A nanobody against bacterial calpastatin

The target was a bacterial protein annotated as calpastatin, possibly a single domain of it.

Target sequence: MSYDLERFVTAQNSQQTYEHALAELRAGRKTSHWMWFVFPQLAGLGRSAMARAYAISNLHEAQAYLEHPVLGPRLVTAAESVLTQRAHTAEQILGDIDALKLWSSMTLFAHADAGQTVFRSVLDAFFDGEEDPGTLERL

Starting nanobody (VHH) sequence, numbered consecutively and not by an antibody scheme: QLQLVESGGGLVQAGGSMRLSCAASGSISGKYMGWHRQAPGKQRELVAAIFRSLTQYDDSVKGRFTISRDNTKNTVYLQMNSLKVEDTAVYYCARAFSRGGRLDYYWGQGTQVTVSS

The two are predicted to dock like this:
């Protein structure tokens, strides 16, 4: 099965979106629109055209995403940037809707690579170690 | 073992309001709690969920239903306004959680809500 992972690279590279996302995360406040590209979630959770276009189709695509030489390291770095903001809630950093997207994304990628602990660390620090049931029911 | 007991259901006229309560036998603080419903001949479906301050709603009830909780009383509420005949169902309180990497639930026994025209 072939995945179009390059759609994420294109979106993240456009207008320096990835660099802006990291800066906003490290400042503790998201101010621009990048959530779908930087913290992707499993298909079936979002309903907008953007949510569907940048949905991860299944666990195998999530694994391929983490193995991608650009996307994998970028996701780890983005998750690490969230962890620098433990003094804030996810809702304070991202707002309510995007905090739920972060929860879903970190649940997905924690299942995609158990050996990478950063995703679990975000769940522990920001979500009481709870996993997103919406993601779990679709895996 | 967490036990969940729903109350507050009954008969209500369309356009009316009703509040359901779900009493938990233990702490629900920081836990994912939801209200599901099952109409006759249909599958059980999520209506509303709450996780800390974050809430989610099915599109069919958004703007009419509000989920909330009182952690000191270990109680989850569903405020249902502008009720429609289509809202007629058994309503179940649930605690959804991960067990061994898979989704599991503690369920209440359910409370009947009947909306008459």
């Amino acid at each position: 099965m072939s995945y179009d992972l390059e759609r994420f690279v294109t979106a993240q590279n456009s207008q320096q979106t990835y660099e802006h996302a990291l800066a906003e995360l490290r400042a503790g406040r998201k101010t621009s629109h990048w959530m779908w590209f930087v913290f992707p979630q499993l298909a079936g959770l979002g309903r907008s055209a953007m949510a569907r276009a940048y949905a991860i189709s299944n666990l195998h695509e999530a694994q391929a995403y983490l193995e991608h030489p650009v996307l994998g390291p970028r996701l780890v770095t983005a998750a690490e940037s969230v962890l620098t903001q433990r003094a804030h809630t996810a809702e304070q950093i991202l707002g309510d809707i995007d905090a739920l997207k972060l929860w879903s994304s970190m649940t997905l990628f924690a299942h995609a690579d158990a050996g990478q602990t950063v995703f679990r660390s975000v769940l522990d620090a920001f979500f009481d170690g709870e996993e997103d049931p919406g993601t779990l029911e679709r895996l | 073992q967490l036990q969940l007991v729903e109350s507050g259901g009954g008969l209500v006229q369309a356009g009316g309001s009703m509040r359901l309560s779900c009493a938990a036998s233990g702490s629900i603080s920081g836990k994912y709690m939801g209200w599901h419903r099952q109409a006759p001949g249909k599958q059980r479906e999520l209506v509303a969920a709450i996780f800390r301050s974050l809430t989610q709603y099915d599109d069919s009830v958004k703007g009419r239903f509000t989920i909330s909780r009182d952690n000191t009383k270990n109680t989850v509420y569903l405020q249902m306004n502008s009720l429609k005949v289509e809202d007629t169902a058994v309503y179940y309180c649930a605690r959804a959680f991960s067990r061994g990497g898979r989704l599991d639930y503690y369920w209440g026994q359910g409370t009947q809500v009947t909306v008459s025209s």

All structures and binding effects described here were predicted by computation, and none was measured.

The first variant carried L103F in the binder's CDR3 and was predicted to diminish binding greatly relative to the starting design, which remained the baseline. The leucine had rested against P133, L136 and E137 on a target helix. With phenylalanine, the binder could not be placed reliably on the target, so there were no new contacts to examine. The site may have suited a branched aliphatic side chain while lacking room for a rigid ring.

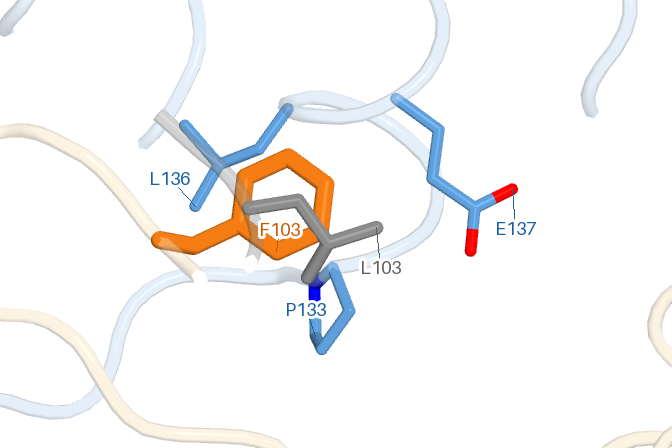
Binder mutation L103F, with the old side chain in gray, the new one in orange and target residues P133, L136 and E137 in blue. In every panel, a dashed line is a polar contact in that particular model; the description keeps to bonds found in a majority of the models.

Q56M, in CDR2, was predicted to boost binding and became the new baseline. Glutamine and methionine both lay against target L100, so the partner stayed the same. Methionine has a similar reach but carries a nonpolar thioether in place of an amide, which probably made it a better neighbor for a leucine that offered no side-chain hydrogen bonds.

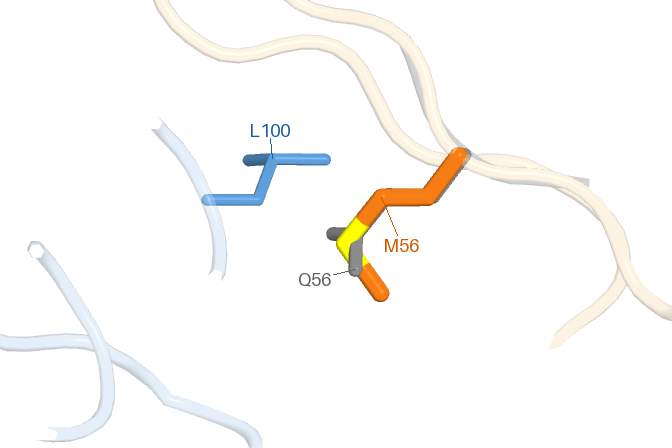
Binder mutation Q56M beside target L100.

F51I, also in CDR2, was expected to hurt badly and was dropped. The phenylalanine had sat against target W103, F127 and E130, whereas the isoleucine variant gave no dependable model of the complex. Isoleucine is also hydrophobic, which suggested that the size and flat face of the ring mattered among these aromatic neighbors.

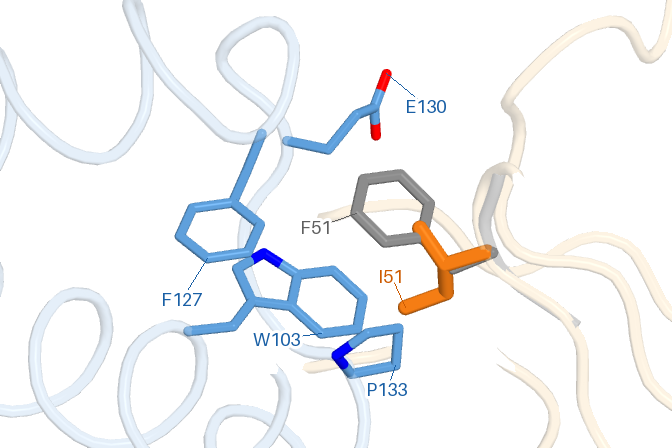
Binder mutation F51I with target W103, F127, E130 and P133.

The next variant combined K31N in CDR1, M56Y in CDR2 and L103F in CDR3, and was predicted to diminish binding sharply. In the baseline, K31 had only grazed target E130, M56 had met target L100, and L103 had met target P133, L136 and E137. The variant's binding arrangement was uncertain, and it was discarded. L103F had been very damaging alone and could have accounted for the result, so little could be learned about the other two mutations.

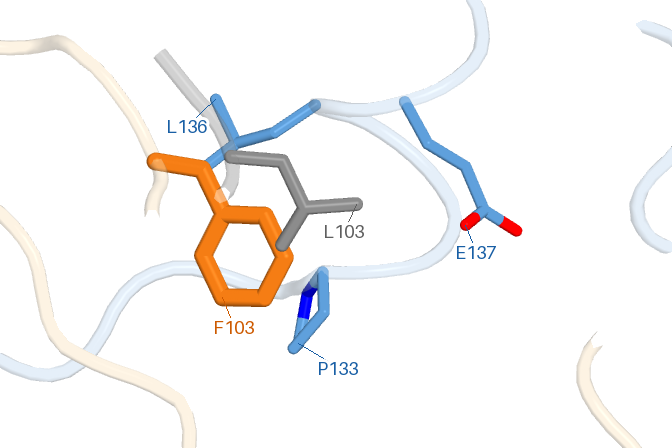
Binder mutation L103F from the combined variant, with target P133, L136 and E137.

With M56V in CDR2, the predicted effect was to diminish binding, and methionine stayed. Valine still touched target L100, so the contacts alone did not explain the difference. A short side chain branched near the backbone may have covered that leucine less well than the longer, flexible methionine.

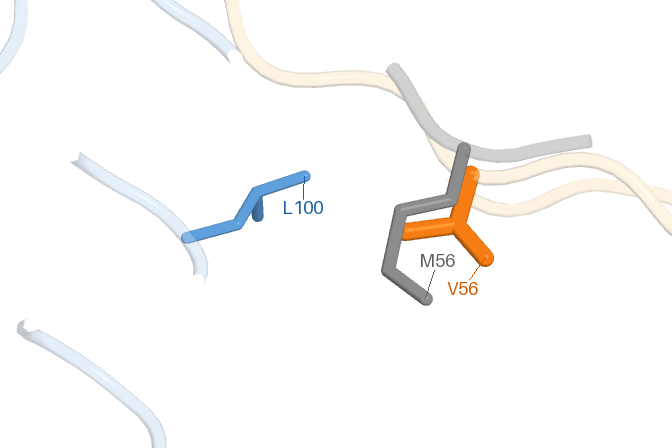
Binder mutation M56V beside target L100.

The CDR2 mutation F51V was expected to hurt severely and was not kept. Where phenylalanine had engaged target W103, F127 and E130, valine left the binder without a well-defined position. As with isoleucine, a smaller, branched side chain seemed unable to fill the space occupied by the ring.

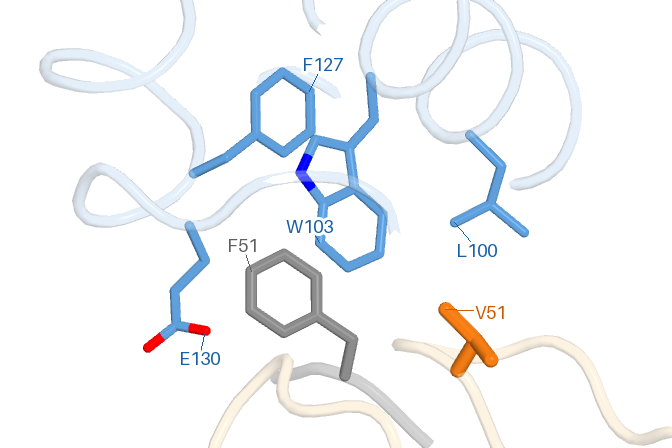
Binder mutation F51V with target L100, W103, F127 and E130.

L54E, further along CDR2, was predicted to diminish binding by a wide margin, leaving the baseline unchanged. The leucine had nestled against target E91, D96 and L100, and no trustworthy complex emerged with glutamate. The mutation likely gave up nonpolar contact with target L100 while bringing a negative charge close to the target's own carboxylates.

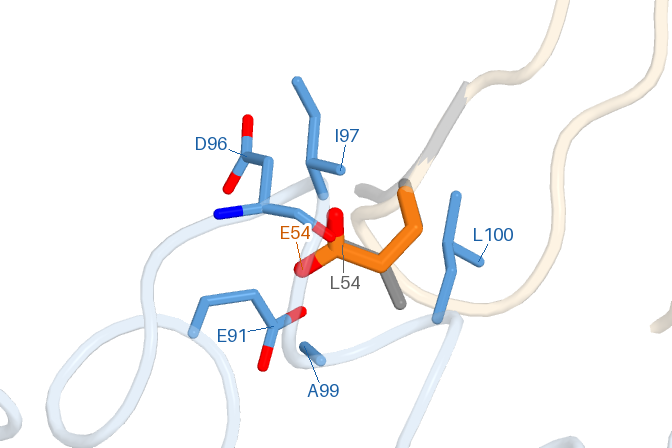
Binder mutation L54E with target E91, D96, I97, A99 and L100.

In CDR3, L103Y was expected to hurt greatly and was set aside. The leucine's fit against target P133, L136 and E137 gave way to a model too uncertain to interpret. Tyrosine thus fared like phenylalanine, supporting the inference that an aromatic ring was too bulky or ill shaped here, with or without a hydroxyl group.

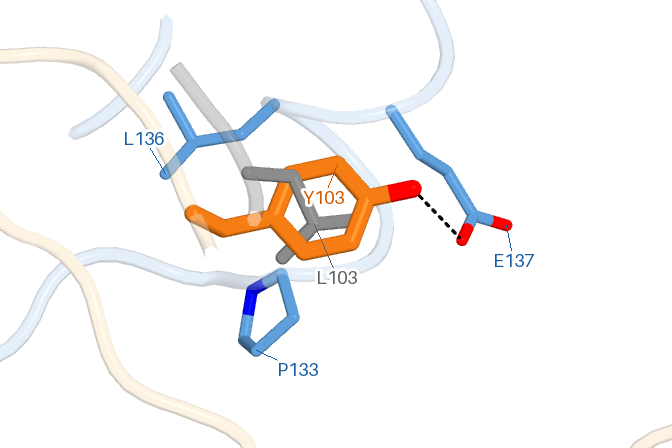
Binder mutation L103Y with target P133, L136 and E137.

Y105F, in the same loop, was predicted to leave binding about the same and was not adopted. The tyrosine had only brushed target E137, and phenylalanine made no persistent contact with the target. The hydroxyl group apparently contributed little at this edge of the interface.

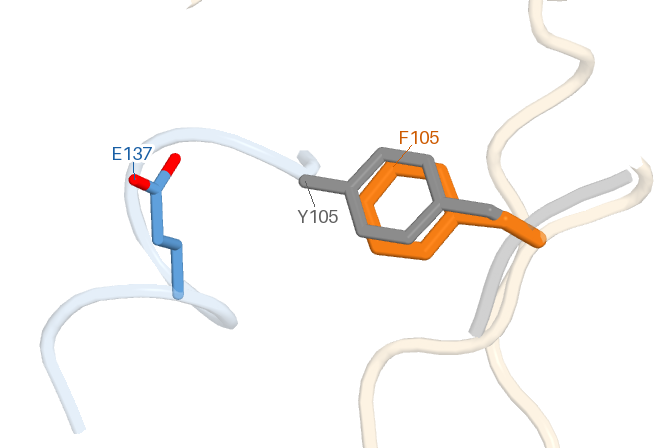
Binder mutation Y105F near target E137.

Three CDR3 mutations, F97I, G100R and Y105W, were together predicted to boost binding, and all entered the baseline. Tryptophan settled against target E137, which tyrosine had scarcely reached, while binder positions 97 and 100 had no lasting target contact before or after. Elsewhere, binder S98 exchanged its earlier hydrogen bond to target E131 for one to that residue's backbone, and binder R95 lost its salt bridge to target E130.

The broader ring may have improved packing, the arginine may have complemented the acidic target surface from a distance, or the loop may have taken a more suitable shape. None of the mutations was tried alone, so the gain could be assigned only to the set.

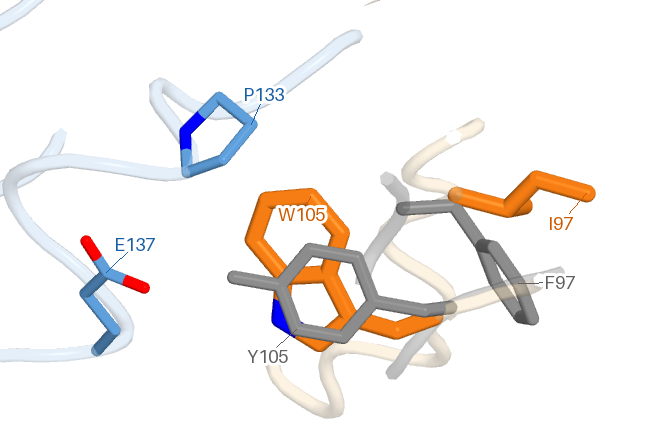
Binder mutations Y105W and F97I with target P133 and E137.

T55I, in CDR2, was expected neither to help nor to hurt appreciably, and threonine was retained. Both side chains made only glancing contact with target L100. The neighboring binder residue L54 gained contact with target F127 and lost it with target D96, a trade that brought no evident benefit.

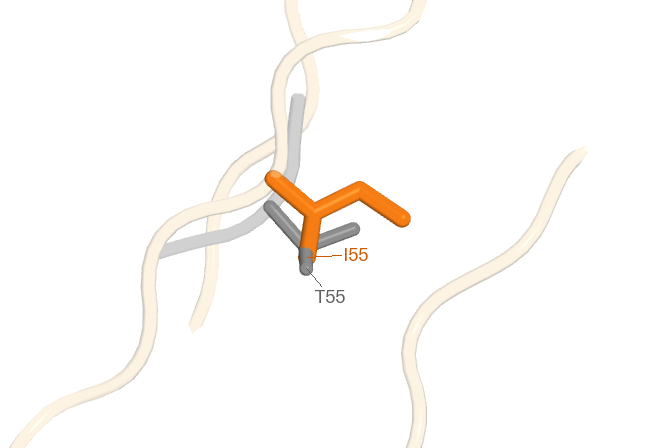
Binder mutation T55I, with no target residue near enough to be drawn.

At the adjacent position, L54F was predicted to diminish binding and was not carried forward. Leucine had contacted target E91, D96 and L100. Phenylalanine kept E91 and L100, lost D96, and reached target A99 and F127. Touching more of the target did not mean fitting it better, and the ring may have sat awkwardly in a site that accommodated leucine.

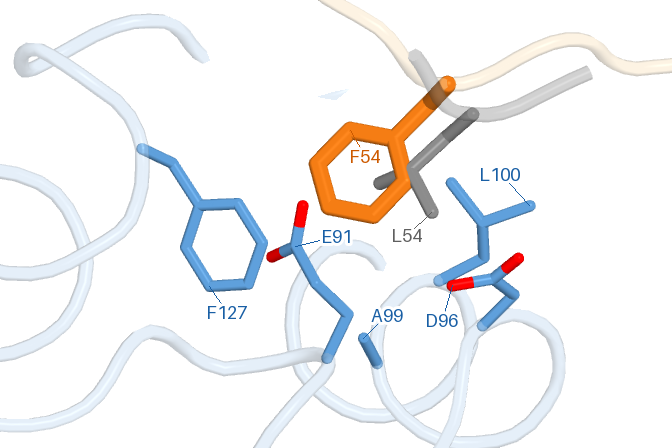
Binder mutation L54F with target E91, D96, A99, L100 and F127.

A variant joining Y32L in CDR1 with R52E and D58L in CDR2 was expected to hurt heavily and was rejected. Binder Y32 had leaned on target W103 and P133, and binder D58 had lightly touched target R47. Binder R52 had formed salt bridges with target E91 and D128 and a hydrogen bond to the backbone of target F126. The variant could not be positioned with any certainty. Reversing a charge between acidic partners was a plausible cause, but its effect could not be separated from the loss of the tyrosine ring or the aspartate.

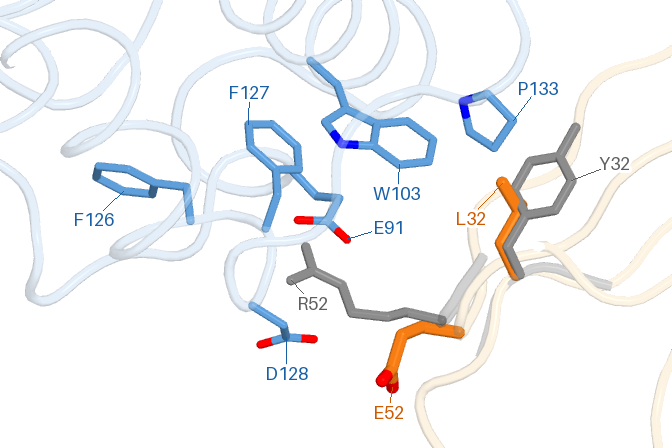
Binder mutations R52E and Y32L with target E91, W103, F126, F127, D128 and P133.

Combining F51L and L54V in CDR2 with L103F in CDR3 was predicted to diminish binding steeply, and the baseline stood. The original side chains had spanned much of the site, with F51 at target W103, F127 and E130, L54 at target E91, D96 and L100, and L103 at target P133, L136 and E137. No reliable picture of their replacements was obtained. Because L103F was again present, the result did not show whether F51L or L54V would have been tolerated alone.

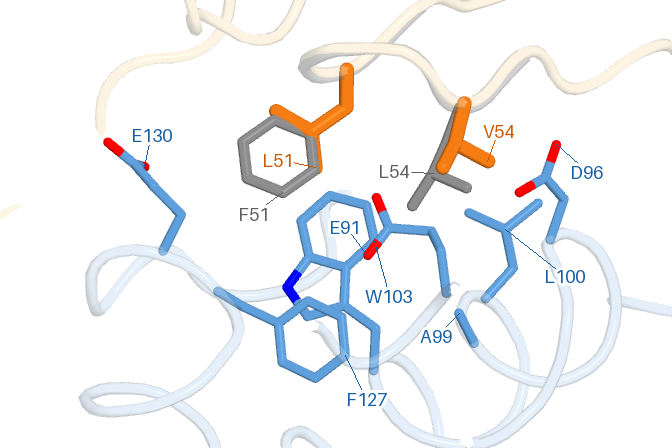
Binder mutations L54V and F51L with target E91, D96, A99, L100, W103, F127 and E130.

S98A, in CDR3, was expected to help and joined the baseline. Serine had lain against target E131 and hydrogen-bonded to its backbone. Alanine touched both E131 and P133 of the target, while its main chain formed hydrogen bonds to target E130 and to the backbone of E131. Next to it, binder R99 gained a hydrogen bond to the backbone of target D128 and came to rest against target G129 and E130. Removing the hydroxyl may have let the loop lie closer, so that its backbone could supply the polar interactions.

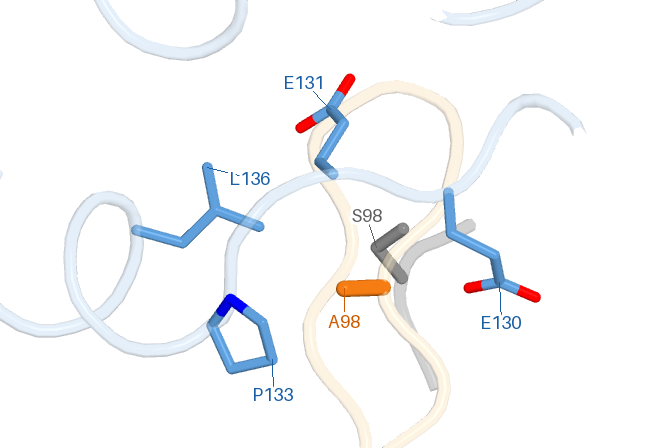
Binder mutation S98A with target E130, E131, P133 and L136.

The CDR3 mutation I97Y was predicted to make little difference to binding, so isoleucine remained. It had just skimmed target E130, and tyrosine found no consistent partner on the target. The hydrogen bond from the backbone of binder A98 to target E130 was lost, which suggested that this bond alone was not decisive.

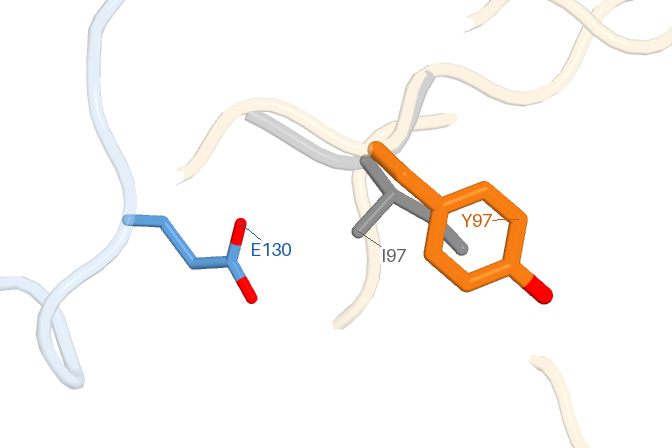
Binder mutation I97Y near target E130.

The best design overall carried Q56M, F97I, S98A, G100R and Y105W. Together these were predicted to boost binding greatly over the starting nanobody, and the interface was modelled with confidence.

Final sequence: QLQLVESGGGLVQAGGSMRLSCAASGSISGKYMGWHRQAPGKQRELVAAIFRSLTMYDDSVKGRFTISRDNTKNTVYLQMNSLKVEDTAVYYCARAIARRGRLDWYWGQGTQVTVSS

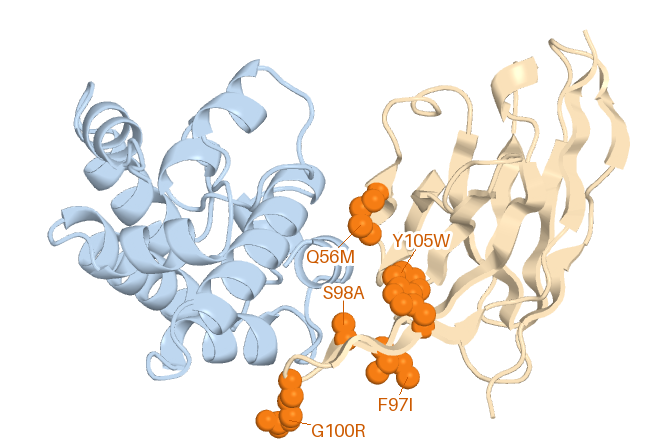
The whole final complex, with the target in pale blue, the binder in pale orange and the side chains that differ from the start as orange spheres.

For this target, the predictions favored closely fitted nonpolar side chains bordered by complementary charges. In the binder's CDR2, that meant an aromatic F51 against target W103 and F127, a leucine at 54 beside target A99 and L100, and a flexible M56, which in the final model reached both L100 and W103 of the target. Binder Y32 lay against target W103 and P133, binder R52 paired with target E91 and D128, and the framework residue D59 paired with target R47, although none of these three was tested alone.

In CDR3, the predictions favored leucine at 103 against the target helix bearing P133, L136 and E137, and a small alanine at 98. In the final model, the backbones of binder A98, R100 and G101 hydrogen-bonded to target E131, and binder R99 formed a salt bridge with target E130. Binder W105, by then against target P133, was supported only in combination with I97 and R100. The single mutations tried at binder positions 55, 97 and 105 mattered little. The changes to avoid, according to the predictions, were isoleucine or valine at 51, glutamate or phenylalanine at 54, valine at 56, phenylalanine or tyrosine at 103 and, less certainly, a negative charge at 52.